Minibinder variants against an Acinetobacter DUF1311 domain-containing protein

The target was a DUF1311 domain-containing protein from Acinetobacter.

Target sequence: MKKLMVTSSLLILGLQAAYADSKVSNQYTICMNKAGNTATMVQCLSNETARQDARLNKAYNGLISKQSKTRKQELQTAQRLWIKYRDANCKFYLDPNGGTIAQVKSANCVMNETLKRANELENLASL

Starting binder sequence: NDDIEEVQIIFAGLVAQELGKVDLKDPENYENFIKNIVKKLPVKKIPPEEIEEVGESMFNYLEYMADDLEDFSEEELEELKELIIEIVIEAHNQ

Backbone model:
Amino acid sequence: MKKLMVTSSLLILGLQAAYADSKVSNQYTICMNKAGNTATMVQCLSNETARQDARLNKAYNGLISKQSKTRKQELQTAQRLWIKYRDANCKFYLDPNGGTIAQVKSANCVMNETLKRANELENLASL
Amino acid sequence: NDDIEEVQIIFAGLVAQELGKVDLKDPENYENFIKNIVKKLPVKKIPPEEIEEVGESMFNYLEYMADDLEDFSEEELEELKELIIEIVIEAHNQ
Repeated sequence: MKKLMVTSSLLILGLQAAYADSKVSNQYTICMNKAGNTATMVQCLSNETARQDARLNKAYNGLISKQSKTRKQELQTAQRLWIKYRDANCKFYLDPNGGTIAQVKSANCVMNETLKRANELENLASL
Repeated sequence: NDDIEEVQIIFAGLVAQELGKVDLKDPENYENFIKNIVKKLPVKKIPPEEIEEVGESMFNYLEYMADDLEDFSEEELEELKELIIEIVIEAHNQ
């Protein structure tokens, strides 16, 4: 555990890339490869977030339709808290002193958190 | 289905654009909000047998995105869901 936290940026980049790349769309990869500035990178991330939101919502709808009334309410509560967490957490990445790179970091945070939640809900729906 | 995914992406984008402009606790605001968004959706791309499920998915998205809907009872939420489905059906049939 401490070895991973002390390791170089290469390990962090490798872990993040593997985690992010498992379920990102081909359109996102093509968009980012062609992006020439931070504004176009943010647009690529925003478009992929929309696709991951659709993935998430499909899994959520399938999962919630199978639940009892009480379990449905529990899932609704968790999802409301998750969206508030995501937005607050990713807003922190928007460093007011970080220039346009901070916008990319914040958008990347939103995309990755949404992808992770979609994965989680898909796994739960498959049980 | 790529067409259903496209509709959901467009819906999410329109919600993001319009959310927060009106108080959705007001039933007239809610209905008009949904009607205005649905007008801009390619609803004809939804297979007729999928309309109810797509409408439910649209409601579920809005329900966790919109703070205004947080305090409604389950019965009230069900009514709001059925209204989205009715609006999508009507738009699909035009």

All structures and binding outcomes here were predicted by computer, and none was measured.

Step 1 took the starting design as the reference. With S57E, D67K and E74H, the binder was predicted to grip the target less well. Its Ser57 had hydrogen-bonded to target Asn57, its Asp67 had formed a salt bridge with target Lys84, and its Glu74 had rested against target Lys69 and Gln73. The variant could not be placed reliably. A lysine facing target Lys84 may have been repelled, but no mutation was tested separately.

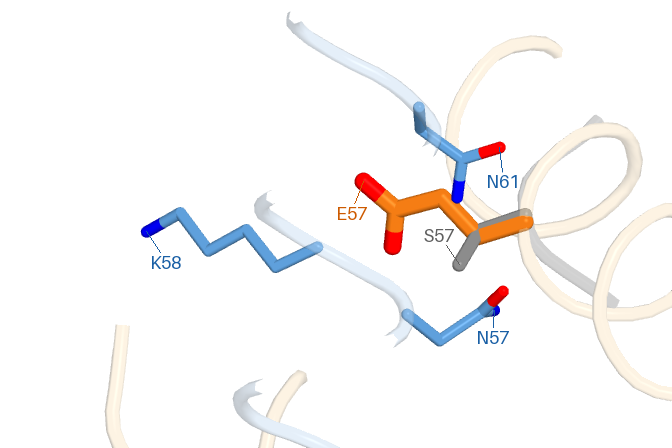
Binder mutation S57E, with the old side chain in gray, the new one in orange, and target Asn57, Lys58 and Asn61 in blue. Each close-up shows one of several predicted models, with close polar atoms joined by dashes; the text goes by what most predictions agree on, which may be fewer bonds.

In step 2, I9D, S57H and E74L were a large setback in predicted binding. Binder Ile9, on helix 1, had packed against target Ala50 and Arg51, and the variant had no dependable pose. Putting a charge in that packing site may have been costly, as may losing the binder's Ser57 and Glu74.

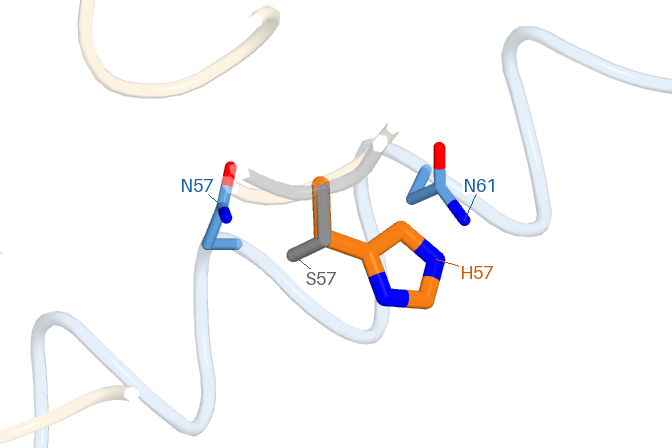
S57H beside target Asn57 and Asn61, with the variant overlaid on the reference pose.

The call for S57N, in step 3, was that predicted binding stayed about flat. On binder helix 3, asparagine exchanged serine's hydrogen bonds to target Asn57 for hydrogen bonding and packing with target Asn61. The trade appeared even, and the reference kept serine.

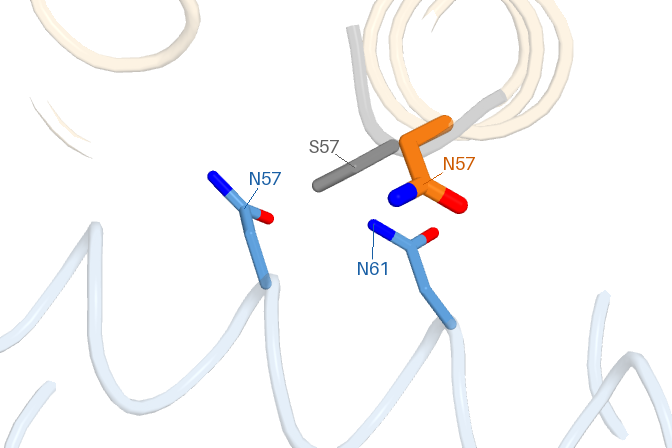
S57N with target Asn57 and Asn61.

Were the binder to take on N60D, step 4 predicted, it would lose much of its binding. Its Asn60, on helix 3, had lain against target Tyr60 and hydrogen-bonded to target Asn61. No convincing complex emerged with aspartate, which is similar in shape but charged and unable to donate a side-chain hydrogen bond. The site seemed to need the neutral amide.

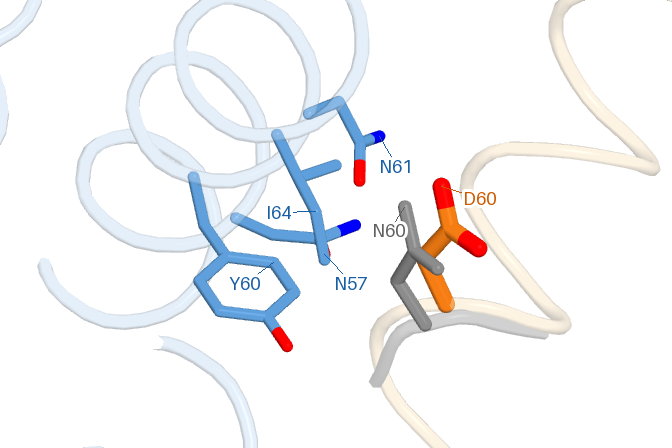
N60D among target Asn57, Tyr60, Asn61 and Ile64.

For Y61L, in step 5, predicted affinity was severely compromised. The ring of binder Tyr61, also on helix 3, had packed against target Asp53 and Asn57, whereas the leucine variant's placement was uncertain. A shorter, branched side chain probably could not replace that flat surface.

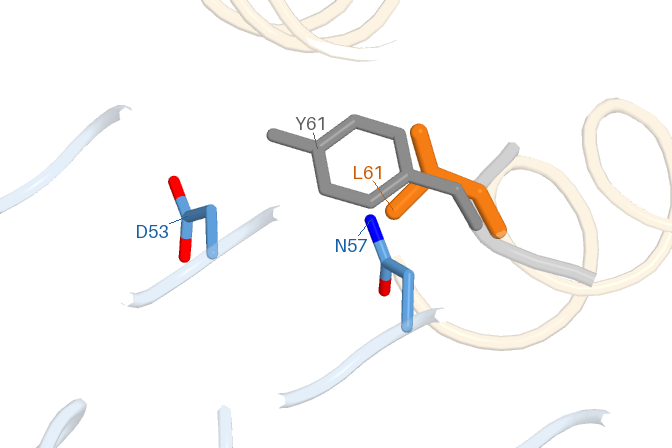
Y61L with target Asp53 and Asn57.

In the E63R, M65Q and A66S variant of step 6, modelled recognition of the target was far poorer than in the reference. Binder Glu63 had formed a salt bridge with target Arg80, and binder Met65 had leaned on target Ile83, while Ala66 in the binder's loop had no lasting contact. No reliable pose was found. Charge repulsion and lost hydrophobic packing were both plausible causes.

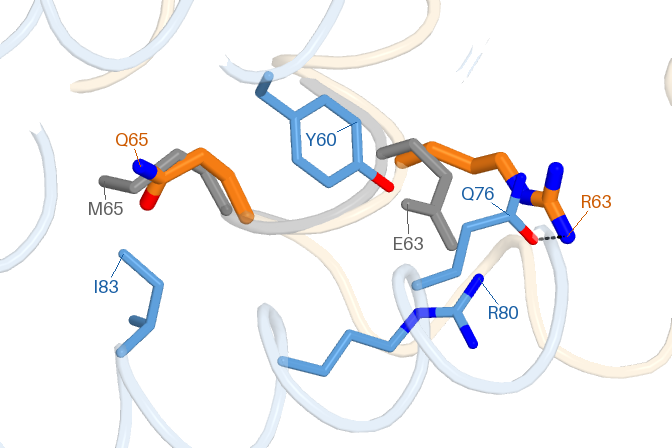
E63R and M65Q with target Tyr60, Gln76, Arg80 and Ile83.

With A16R, in step 7, the binder was predicted to grip the target far better. Alanine at this helix 1 position had made no consistent contact, but arginine reached target Ala50 and formed a salt bridge with target Asp53. Its length and charge likely explained the gain. Elsewhere, binder Tyr64 added a hydrogen bond to target Asn57 and packing with target Ile83, binder Glu74 paired with target Lys69, and binder Ile9 left target Ala50. This variant became the reference.

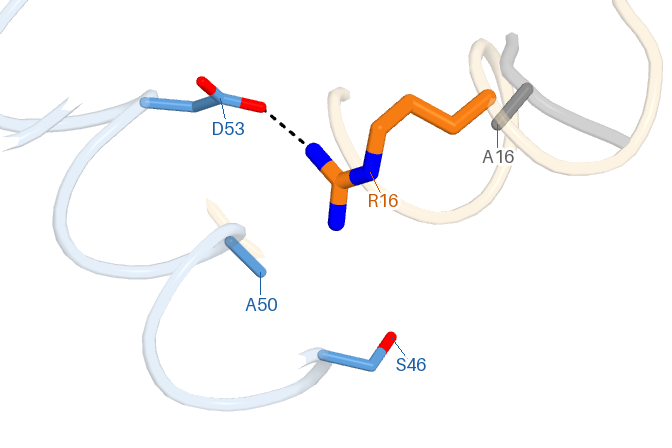
A16R with target Ser46, Ala50 and Asp53.

In terms of predicted binding, Y64S in step 8 fell far behind the reference. Binder Tyr64, on helix 3, had nestled against target Tyr60, Gln79 and Ile83 while hydrogen-bonding to target Asn57. The variant could not be positioned with confidence. Serine kept a hydroxyl but presumably had too little reach and bulk.

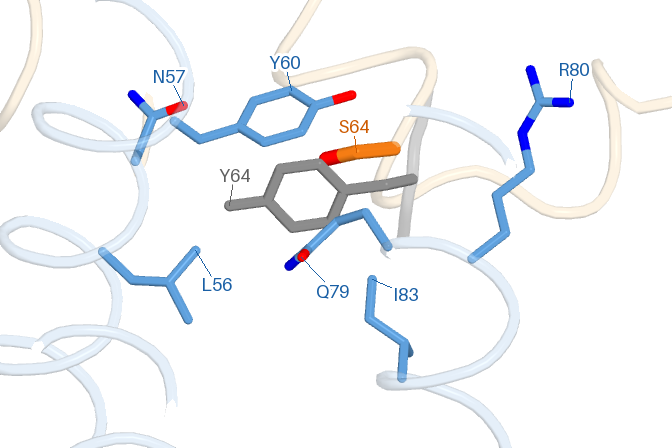
Y64S among target Asn57, Tyr60, Gln79 and Ile83.

For I9D, R16G and S57Q, in step 9, the call was that predicted binding dropped sharply. Binder Asp9 only grazed target Ala54, where isoleucine had packed, and Gly16 gave up the contacts with target Ala50 and Asp53. Binder Gln57 lay against target Asn61 without serine's hydrogen bonds, and binder Tyr64 lost its hold on target Asn57 and Ile83. Removing the arginine probably mattered, though its share could not be separated.

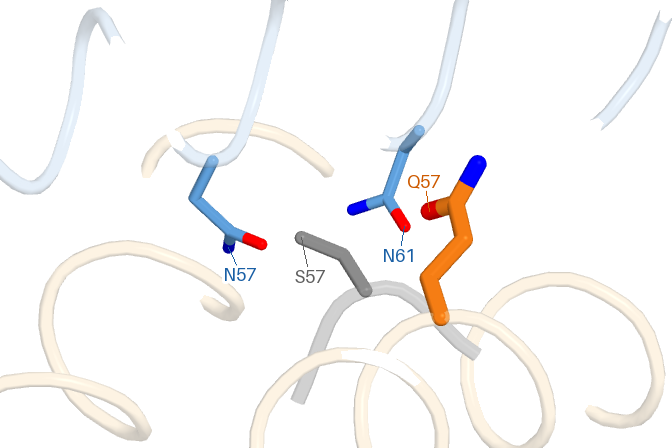
S57Q with target Asn57 and Asn61.

Giving the binder N60G, in step 10, brought a large predicted loss of binding. Glycine merely brushed target Asn57 and Asn61, without asparagine's packing on target Tyr60 or its hydrogen bond. Binder Glu63 traded its salt bridge for hydrogen bonds with target Gln76 and Arg80, binder Ala66 gained a backbone hydrogen bond with that arginine, and binder Tyr64 lost its bond to target Asn57. The new contacts apparently did not compensate.

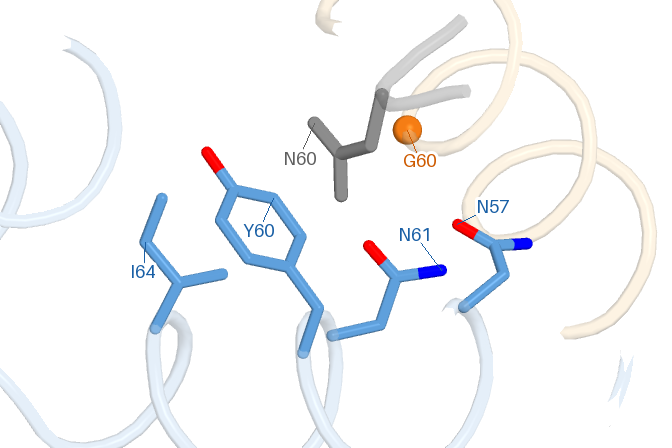
N60G among target Asn57, Tyr60, Asn61 and Ile64.

Expected affinity for E63Y, in step 11, was heavily compromised. The tyrosine, on binder helix 3, packed against target Arg80 and made a backbone hydrogen bond with it, but the salt bridge was gone, and binder Tyr61 slipped off target Asn57. A bulky ring seemed a poor substitute for a polar partner to the arginine.

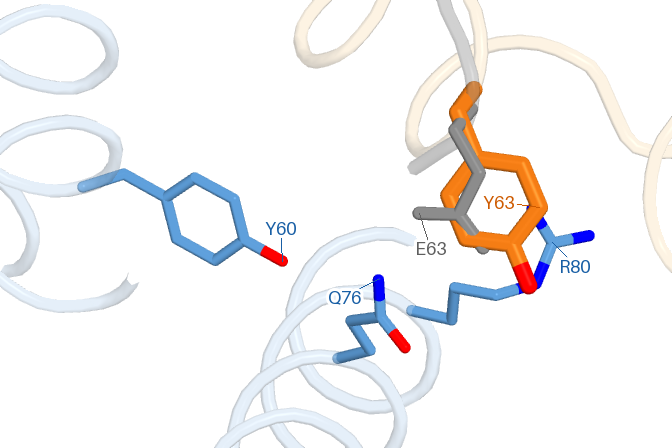
E63Y with target Tyr60, Gln76 and Arg80.

In the E63K variant of step 12, computed recognition was far poorer than in the reference. No trustworthy pose was obtained. Lysine put a positive charge where glutamate had paired with target Arg80, so repulsion was a reasonable inference.

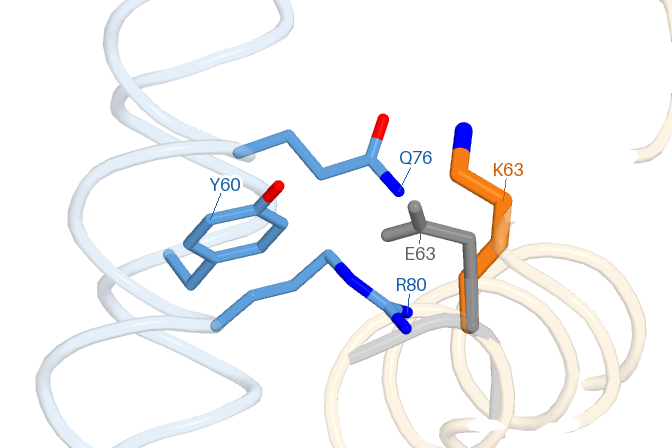
E63K with target Tyr60, Gln76 and Arg80.

With R16P, Y61W and Y64L, in step 13, the modelled grip was far worse. Proline lost arginine's contacts with target Ala50 and Asp53 and may have strained binder helix 1. Tryptophan still covered target Asp53 and Asn57 but lacked tyrosine's hydrogen bond to the aspartate. Leucine touched target Tyr60, Gln76 and Gln79 but let go of Asn57 and Ile83. Binder Asn60 also came off target Tyr60, while binder Glu63 gained hydrogen bonds with target Gln76 and Arg80. No single mutation could be blamed.

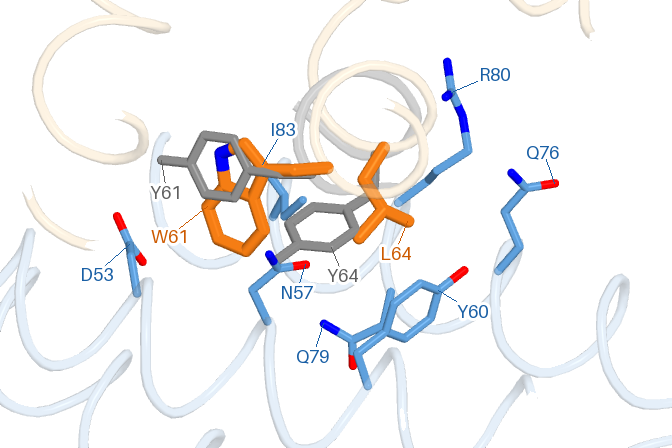
Y64L and Y61W with target residues including Asp53, Asn57, Tyr60, Gln79 and Ile83.

In terms of predicted binding, Y61F in step 14 was a large improvement. Phenylalanine kept the ring against target Asp53 and Asn57 and shed the hydrogen bond to the aspartate. Binder Ile9 and Tyr64 gained packing with target Ala50 and Asn57, respectively, while binder Glu70 left target Arg80. Given the leucine result, the ring seemed to be what counted, and removing the hydroxyl may have let the helices settle closer. The reference now carried A16R and Y61F.

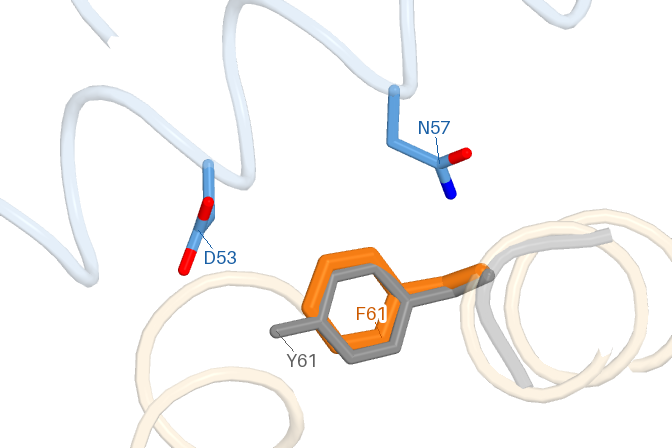
Y61F with target Asp53 and Asn57.

The call for R16Y, in step 15, was a steep fall in predicted binding. Binder Arg16 had touched target Thr49 and formed a salt bridge with target Asp53. Tyrosine packed against both and against target Arg86, hydrogen-bonding to Asp53 and Arg86. Its broader contact apparently could not replace the positive charge.

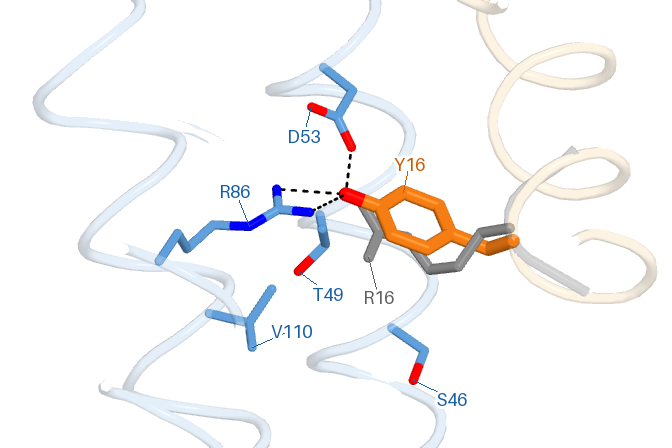
R16Y with target residues including Thr49, Asp53 and Arg86.

When the binder took on E63N, D67E and E70Y in step 16, the result was a predicted improvement in binding. Binder Asn63 replaced the salt bridge to target Arg80 with side-chain and backbone hydrogen bonds. In the binder's loop, the longer Glu67 formed a salt bridge with target Lys84, which aspartate had scarcely reached in the reference. Binder Tyr70 gave up glutamate's bridge to that lysine for packing and a backbone hydrogen bond with target Arg80. The gain could be credited only to the set, and all three joined the reference.

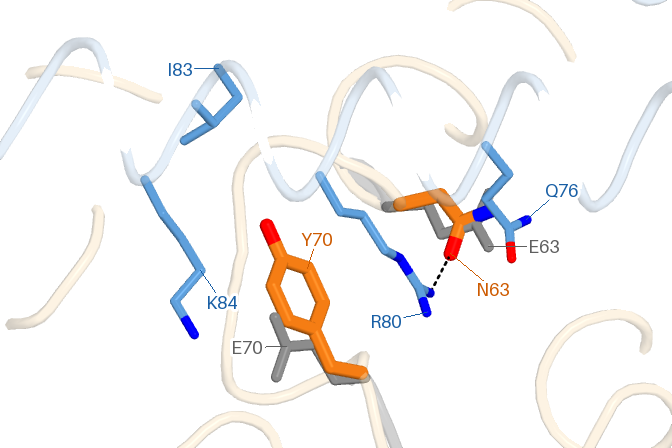
E70Y and E63N with target Gln76, Arg80, Ile83 and Lys84.

Predicted affinity for N63F, in step 17, was badly compromised. Phenylalanine lay against target Gln76 and Arg80 and kept the backbone hydrogen bond, but lost asparagine's side-chain bond to the arginine. As with tyrosine here, packing seemed unable to stand in for that polar interaction.

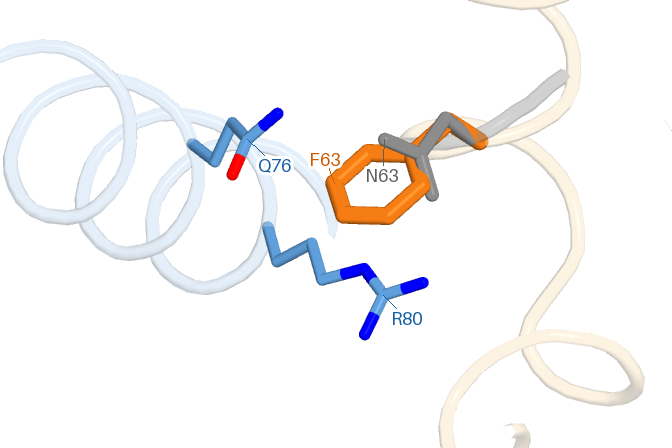
N63F with target Gln76 and Arg80.

In the M65H variant of step 18, predicted recognition was far poorer than in the reference. Both side chains at this helix 3 position packed against target Ile83, so the contacts did not explain the loss. Histidine may have been too rigid or polar.

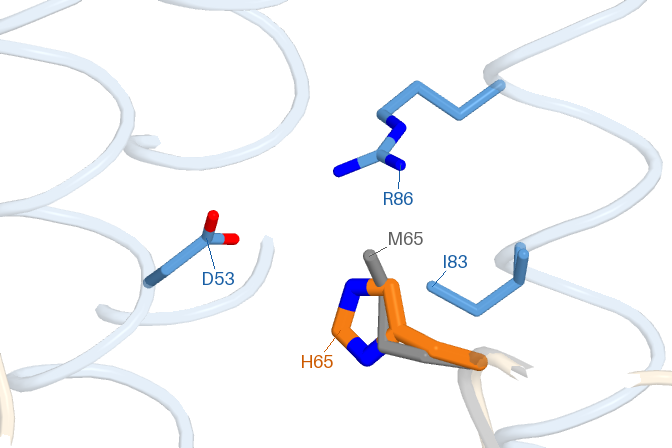
M65H with target Asp53, Ile83 and Arg86.

The best design overall came from step 16. It carried A16R, Y61F, E63N, D67E and E70Y, and was predicted to bind far better than the start, with a confidently modelled interface.

Final binder sequence: NDDIEEVQIIFAGLVRQELGKVDLKDPENYENFIKNIVKKLPVKKIPPEEIEEVGESMFNFLNYMAEDLYDFSEEELEELKELIIEIVIEAHNQ

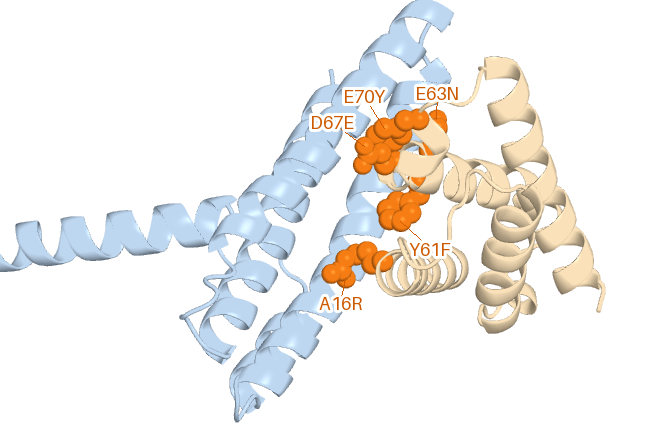
The final complex, with the target in pale blue, the binder in pale orange, and side chains that differ from the start as orange spheres.

The predictions favored an interface carried by binder helix 3. They preferred a neutral amide at position 60 against target Tyr60 and Asn61, phenylalanine at 61 over target Asp53 and Asn57, tyrosine at 64 among target Tyr60, Gln79 and Ile83, and methionine at 65 on target Ile83. Binder position 63 did best with asparagine or glutamate facing target Arg80, and 57 accepted serine or asparagine. On binder helix 1, arginine was favored at 16 near target Asp53, although the final model showed it only against target Thr49. The binder loop's Glu67 and Tyr70, facing target Lys84 and Arg80, were favored as a set with Asn63. The predictions argued against giving the binder a positive or aromatic side chain at 63, aspartate or glycine at 60, leucine at 61, serine at 64, histidine at 65 or tyrosine at 16.